The target is a bacterial GIY-YIG domain-containing protein, and the binder is a minibinder of 66 residues.

Target sequence: MIRLGSLAGYAFSGPRLLAGWAPPAEPGVYAILYKPEPERERYAVVYVGHADDLTAEGLPLRHPRAHCWTQRAGGKWRLHVATLSIPGGTRGHREMVAEELISMYTPHCNAERYDGSWREEWIL

Starting binder sequence: SRADALAYVRVRVRDRDGNYATVAVSASMTPDDIVDVIFDGLSKASGSKQVDVEESEVERVIRAAQ

Modelled complex:
């Protein structure tokens, strides 16, 4: 489990290695992470998304932004995924959570440009 | 240099659920090839398409192939 967000935050399942993850056929919020220092259990958030069906996003590595993630992490085997299920939640709830996390972390790969002008906001 | 046919090493790899696989890897394989062999081996050992392995374990196997 990893907590993302302010104060109490949201309890995400994971993180776990992205390349070996098979997304479930369910709605969710997802965060793409890597460890800037592999020996330390501290994660940088490089992307936040949401879906009505996690299998429809091209996850793990056919996602439209996967190139950005891989470039940022230094290899696809370095990418991790964490997910949040909101039981009984709507698309609007998932959108609100995703937008909160994007606003807080300003993930590099959520930006229109991938040139590295953004800083990592959190190492968890 | 040593003959490429003799460059394969057998490495035991473990997932977080306690499943083990032994994989054959070599210096001629890319990191992506090695990752695929790890995931295939652990998937077969667990009977699941989900492979939950530590990043450090994958890196250890990649280094052993070099």
């Amino acid at each position: 489990m990893i907590r993302l967000g302010s104060l109490a935050g949201y309890a995400f399942s994971g993180p776990r290695l992205l390349a070996g993850w098979a997304p479930p056929a369910e709605p969710g919020v997802y965060a793409i992470l890597y460890k800037p220092e592999p020996e330390r259990e501290r994660y940088a958030v490089v992307y936040v998304g949401h879906a009505d069906d996690l299998t429809a996003e091209g996850l793990p590595l056919r996602h439209p932004r996967a190139h950005c993630w891989t470039q940022r992490a230094g290899g696809k085997w370095r990418l991790h995924v964490a997910t949040l299920s909101i039981p009984g939640g709507t698309r609007g709830h998932r959108e609100m959570v995703a937008e909160e996390l994007i606003s807080m972390y300003t993930p590099h790969c959520n930006a229109e440009r991938y040139d590295g002008s953004w800083r990592e906001e959190w190492i968890l | 240099s040593r003959a490429d046919a003799l460059a394969y090493v057998r490495v035991r790899v473990r997932d977080r659920d306690g499943n083990y696989a032994t994989v054959a890897v070599s210096a001629s394989m890319t990191p992506d090839d090695i990752v695929d062999v790890i995931f295939d081996g652990l998937s077969k050992a667990s009977g699941s398409k989900q492979v939950d392995v530590e990043e450090s374990e994958v890196e250890r196997v990649i280094r052993a192939a070099q």

The site draws mainly on two stretches of the target. One runs from Pro15 to Ala22 and includes Arg16, Leu17 and the small helical residues Ala19 and Gly20. The other runs from Gly75 to His80, with Trp77 flanked by the positively charged Lys76 and Arg78. The binder meets them with its second helix, its third helix and the loop between the two. All structures here are models, and every effect on binding is a computed estimate that has not been tested by experiment. Each variant is compared with the working design, meaning the best so far, which at first is the starting sequence.

The replacement E55T alters the binder's third helix, where Glu55 lies against the target's Arg78 and His80 and forms a salt bridge with the arginine. In this variant, the binder's predicted hold on the target is far weaker. The model cannot place the binder with confidence, so any explanation is tentative, but threonine is short, branches next to the backbone and suits a helix poorly.

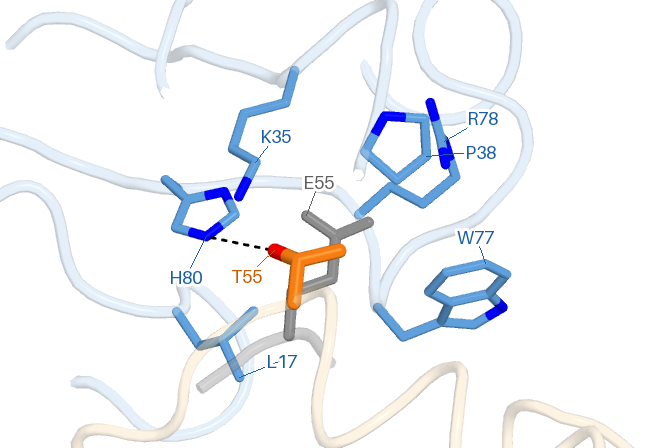
E55T is shown near Trp77, Arg78 and His80, with the old side chain in gray, the new one in orange and the target's residues in blue. Throughout, dashed lines are the polar contacts of just the one model drawn; the description keeps to bonds found in a majority of the models.

D32Y changes the binder's second helix, where Asp32 rests against the target's Lys76. With D32Y, the binder is predicted to grip the target worse. No reliable bound arrangement emerges. A small acidic residue plausibly suits the neighborhood of a lysine better than a bulky neutral ring does.

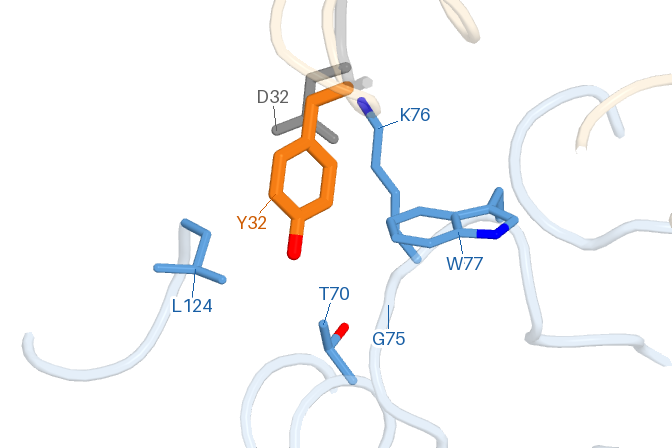
D32Y is shown with the target's Gly75, Lys76 and Trp77.

E55Y returns to the binder glutamate that pairs with the target's Arg78 and touches His80. Predicted affinity falls sharply. The binder's position is again uncertain, but tyrosine gives up the charge, and its rigid ring may not fit where the flexible glutamate does.

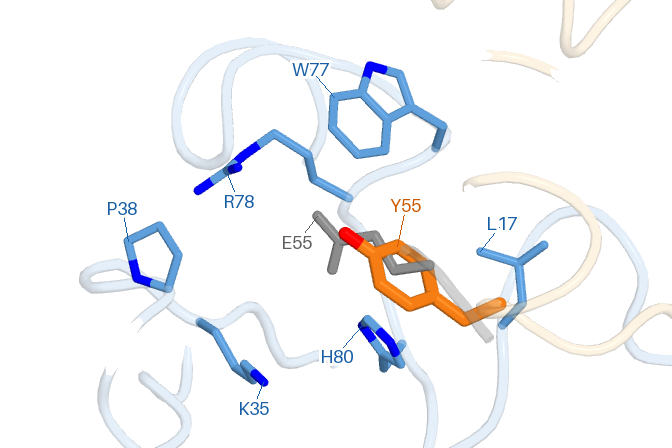
E55Y is shown with the target's Trp77, Arg78 and His80.

S43R replaces a serine in the binder's second helix that has no consistent contact with the target. In this variant, the modeled hold is stronger. Arg43 forms a hydrogen bond to the backbone of the target's Ala19, so the gain probably comes from spanning a gap that serine cannot. S43R enters the working design.

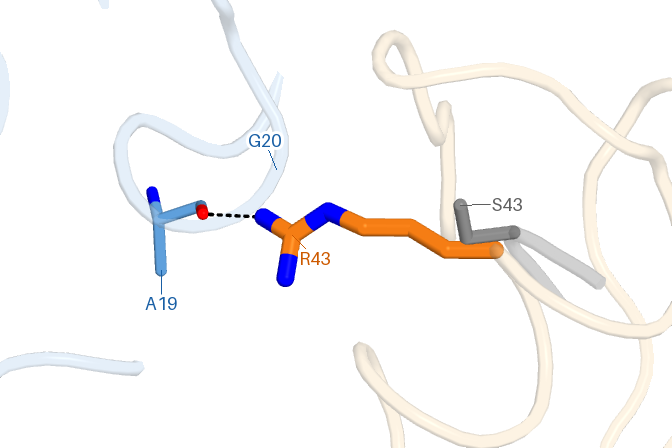
S43R is shown with the target's Ala19 and Gly20.

Q50S shortens a residue in the binder's loop, where Gln50 hydrogen-bonds to the target's Arg16 and Ala22 backbone and lies against Trp21 and Ala22. With Q50S, the binder is expected to grip better. Ser50 gives up the Trp21 contact but keeps both hydrogen bonds and still touches Ala22. A shorter side chain may make the same bonds while sacrificing less freedom of motion. Q50S is carried forward with S43R.

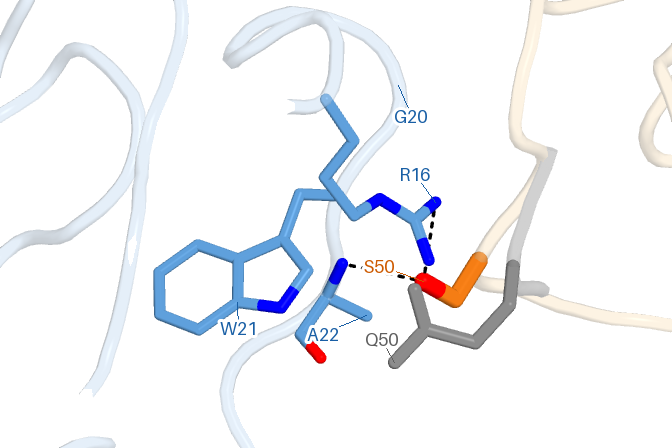
Q50S is shown with the target's Arg16, Trp21 and Ala22.

D52Y puts an aromatic ring in place of the binder's Asp52, a loop residue that leans on the target's Arg16. Computed affinity drops steeply. Tyr52 still touches Arg16 and even hydrogen-bonds to it, so the contacts alone do not explain the result. The loss of a negative charge beside the arginine is one possible cause.

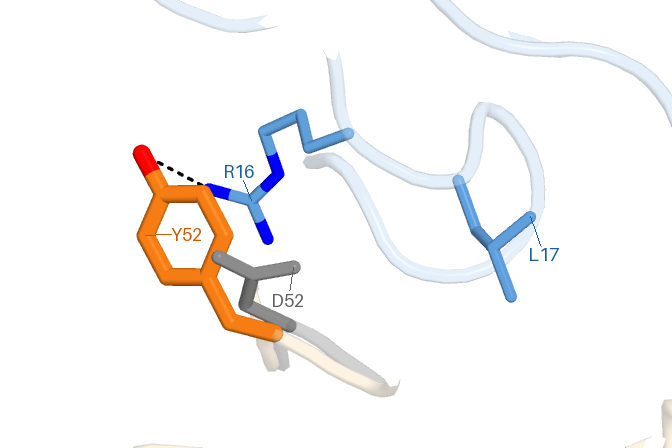
D52Y is shown with the target's Arg16 and Leu17.

D52W exchanges the same aspartate, next to the target's Arg16, for tryptophan. The predicted hold is weaker, though the loss is smaller than with tyrosine. Trp52 touches the target's Gly14 as well as Arg16. Both aromatic variants suggest that added contact does not make up for removing a small acidic side chain here.

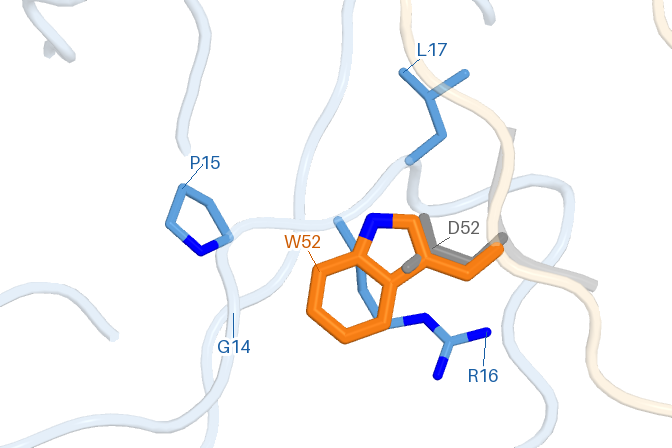
D52W is shown with the target's Gly14, Pro15, Arg16 and Leu17.

V58F enlarges Val58, which sits in the binder's third helix against the target's Trp77. With V58F, the binder is predicted to grip far worse. Phe58 reaches the target's Leu17 as well as Trp77, and the binder gains hydrogen bonds from Asp52 to the Leu17 backbone and from Glu59 to Trp77. However, its Glu55 loses contact with the target's Leu17 and His80, which suggests that the ring pushes neighboring residues out of place.

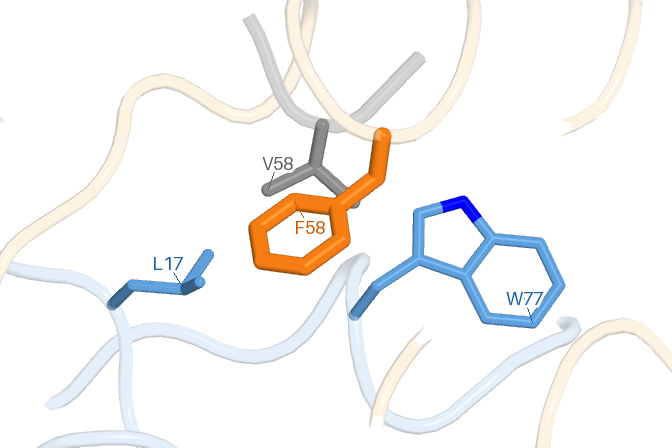
V58F is shown with the target's Leu17 and Trp77.

S50M replaces the binder serine that hydrogen-bonds to the target's Arg16 and Ala22 backbone. Predicted affinity is far lower. Met50 lies against Trp21 and Ala22 but makes neither bond, and the backbone of the binder's Val51 loses its own bond to Arg16. The loop seems to depend on a polar group at position 50.

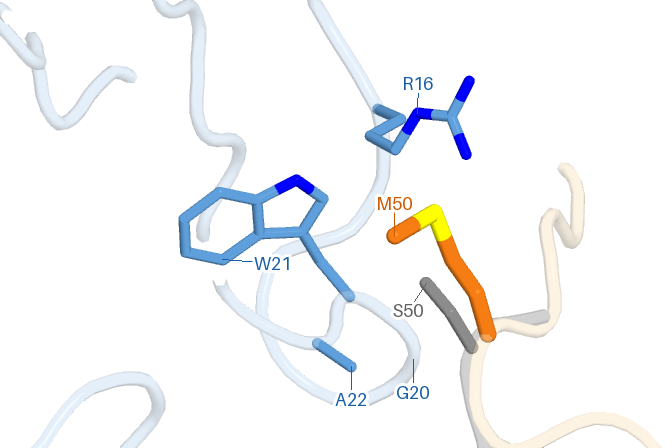
S50M is shown with the target's Arg16, Trp21 and Ala22.

V53W adds bulk at the binder's Val53, a loop residue that only grazes the target's Leu17. In this variant, the modeled hold is much weaker. Trp53 settles against Leu17 and Ala19 and bonds to the Ala19 backbone. Meanwhile the binder's Phe39 loses contact with both residues, and its Arg43 loses the bond to Ala19. The tryptophan appears to compete for a surface that the second helix already uses.

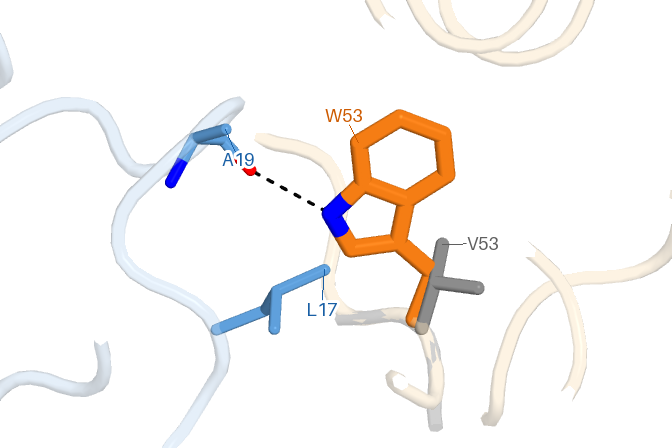
V53W is shown with the target's Leu17 and Ala19.

R43W replaces the binder arginine that bonds to the backbone of the target's Ala19. With R43W, the binder is expected to grip worse. Trp43 merely brushes Ala19 and Gly20, probably because its stiff ring cannot bring a hydrogen-bond donor to the backbone as arginine's long chain does.

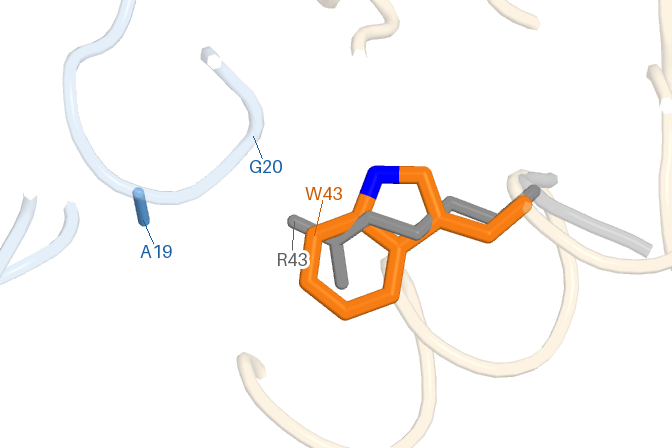
R43W is shown with the target's Ala19 and Gly20.

F39I trims Phe39, which projects from the binder's second helix onto the target's Leu17, Ala19 and Gly20. Predicted affinity rises. Ile39 keeps only the Ala19 and Gly20 contacts, and the binder also loses the bond from Arg43 to Ala19 and the contact of Glu55 with Leu17. In exchange, its Asp32 meets the target's Gly75 and hydrogen-bonds to the backbone of Lys76 and Trp77. The smaller side chain may let the helix seat more favorably. F39I joins S43R+Q50S in the working design.

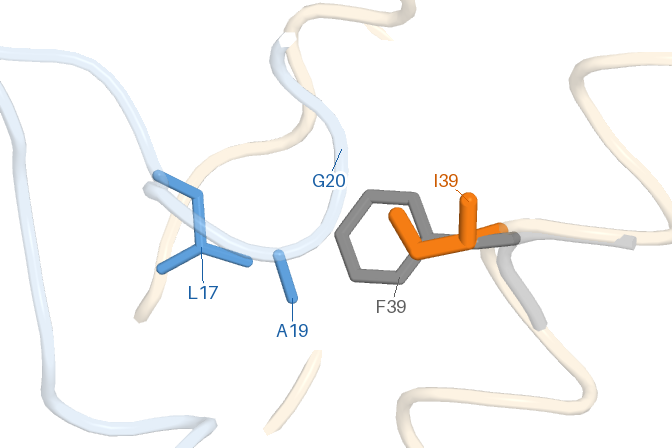
F39I is shown with the target's Leu17, Ala19 and Gly20.

D36A changes Asp36 in the binder's second helix, which in the working design forms a salt bridge with the target's Lys76. In this variant, the predicted hold is weaker. Ala36 makes no lasting contact. The binder's Val35 also parts from Lys76, and its Asp32 loses the Gly75 contact and the bond to the Trp77 backbone. The salt bridge likely steadies this whole part of the helix.

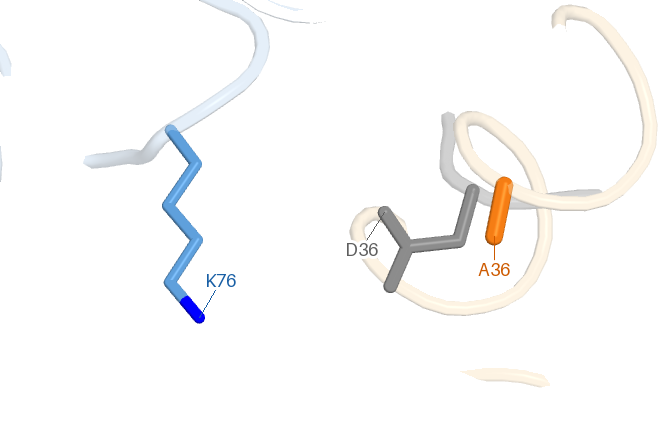
D36A is shown with the target's Lys76.

V58W puts tryptophan in place of the binder valine resting on the target's Trp77. With V58W, the modeled grip is far worse. Trp58 touches Leu17 and Trp77, but the binder's Asp32 loses its Gly75 contact and its bonds to the target's backbone. As with phenylalanine, a large ring here seems to gain local contact at the expense of the fit elsewhere.

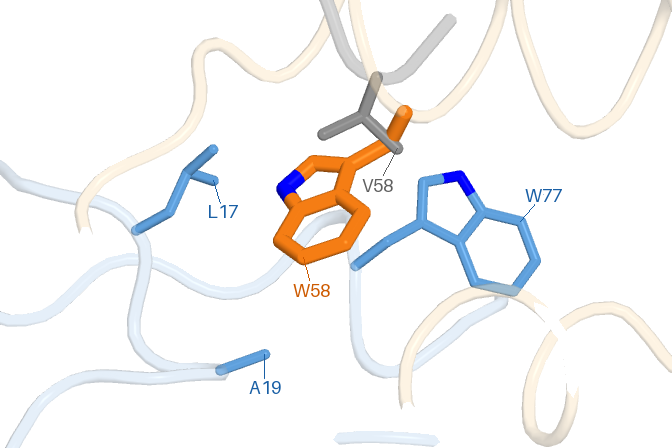
V58W is shown with the target's Leu17, Ala19 and Trp77.

I39K introduces a charge where the binder's Ile39 covers the target's Ala19 and Gly20. Computed affinity falls a long way. The model finds no dependable placement for this variant. A likely difficulty is that lysine would have to shed water against small, uncharged residues that offer little in return.

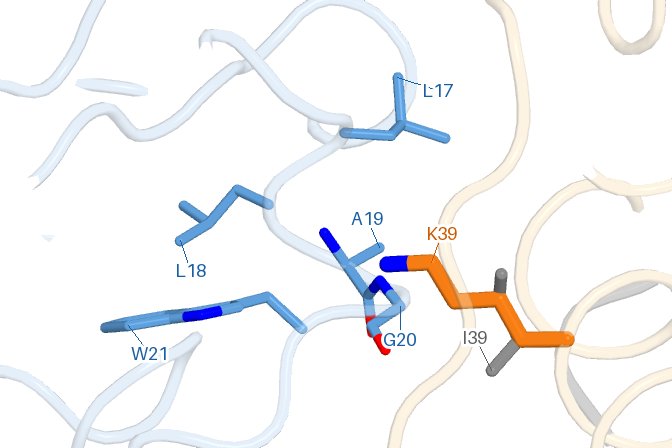
I39K is laid onto the earlier design's pose, beside the target's Leu17, Ala19 and Gly20.

E55L replaces the binder's Glu55, which now touches the target's Trp77, Arg78 and His80 and retains its salt bridge. The predicted hold is essentially unchanged. Leu55 lies against Leu17, Trp77 and His80, while the salt bridge and the contact of the binder's Val58 with Trp77 disappear. Nonpolar packing apparently can stand in for the charge pair, so threonine and tyrosine may have suffered more from shape than from lost charge, although they were tried in the starting sequence. The working design keeps Glu55.

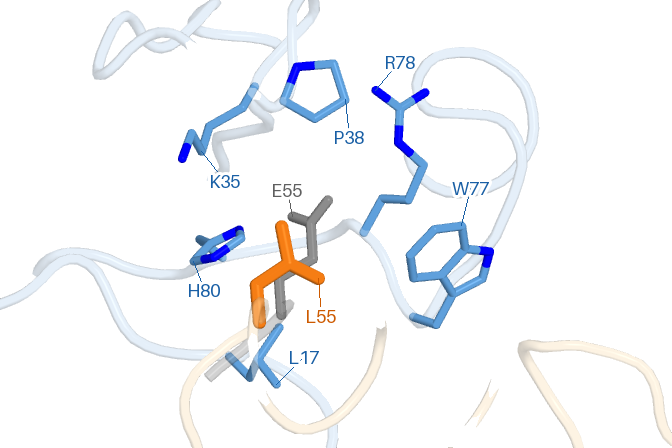
E55L is shown with the target's Leu17, Trp77, Arg78 and His80.

V51Q alters a binder loop residue whose backbone hydrogen-bonds to the target's Arg16 and to the backbone of Gly20. With V51Q, the binder is predicted to grip about the same. Gln51 preserves both bonds, presumably because neither involves its side chain. Val51 stays.

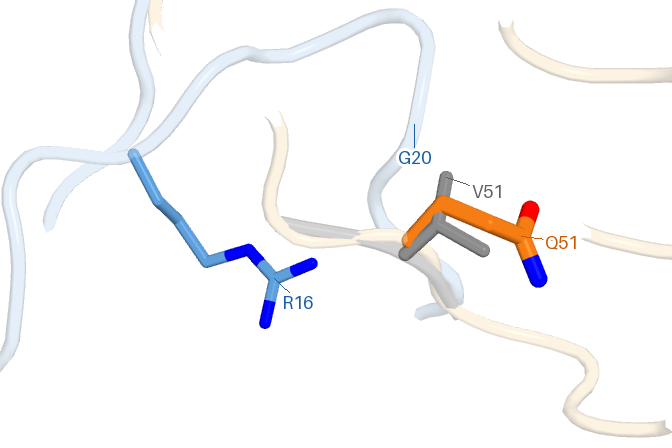
V51Q is shown with the target's Arg16 and Gly20.

V53I adds one carbon to the binder valine that lightly touches the target's Leu17. Predicted affinity stays about level. Ile53 makes the same glancing contact and, unlike tryptophan, seems small enough to leave its neighbors undisturbed. Val53 is retained.

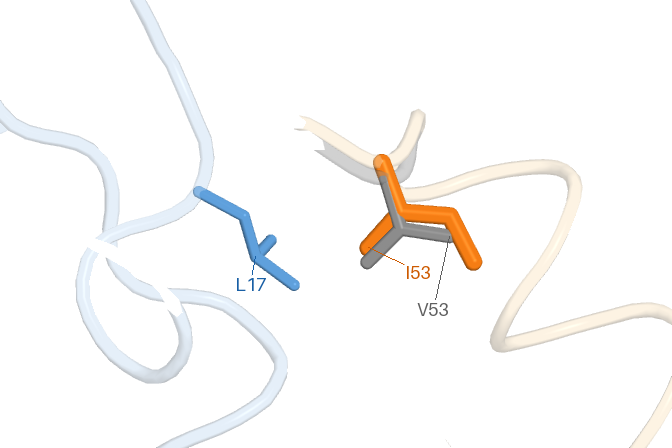
V53I is shown with the target's Leu17.

S50N substitutes an amide for the hydroxyl of the binder's Ser50, which bonds to the target's Arg16 and Ala22 backbone. In this variant, the modeled hold is much the same. Asn50 reproduces both bonds and the contact with Ala22, consistent with a preference for short polar side chains here. Ser50 remains in place.

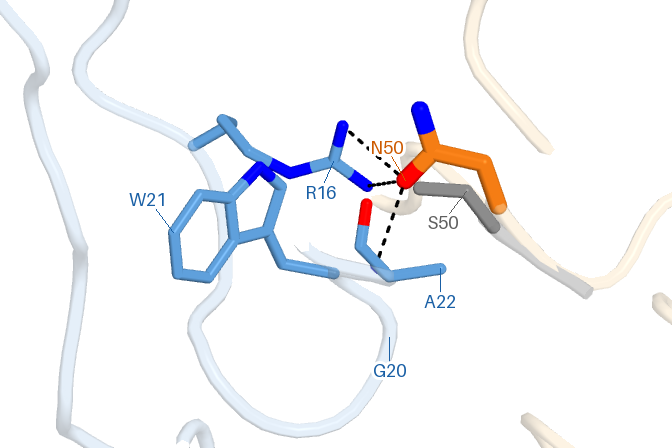
S50N is shown with the target's Arg16, Trp21 and Ala22.

The best design of the series is F39I+S43R+Q50S. It is predicted to bind far better than the starting sequence, and its interface is modeled with confidence.

Final binder sequence: SRADALAYVRVRVRDRDGNYATVAVSASMTPDDIVDVIIDGLRKASGSKSVDVEESEVERVIRAAQ

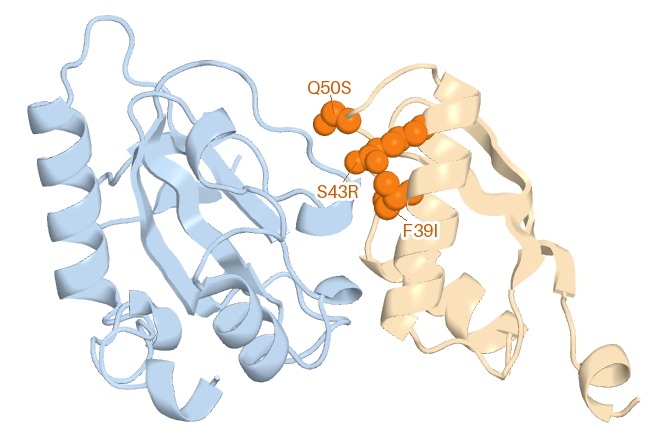
The final complex is shown with the target in pale blue, the binder in pale orange and the side chains of F39I+S43R+Q50S as orange spheres.

For this target, the predictions favor a binder that surrounds Trp77 without crowding it. The binder's Pro31, Val35, Glu55, Val58, Glu59 and Ile62 all touch that residue, and position 58 does much better with compact valine than with an aromatic ring. Small acidic side chains suit positions 32 and 36, beside the target's Lys76, and position 52, beside its Arg16. Binder position 55 accepts either a glutamate that pairs with the target's Arg78 or a leucine that packs nearby.

Over the target's Ala19 and Gly20, the models prefer a medium-sized nonpolar residue at binder position 39. Arginine is the best of the residues tried at 43, although its hydrogen bond is absent from the final model. The binder's loop is best served by a short hydrogen-bonding side chain at 50 and a modest aliphatic one at 53, while position 51 works through its backbone. The replacements to avoid are aromatic rings at 32, 43, 52, 53, 55 and 58, alanine at 36, lysine at 39, methionine at 50 and threonine at 55.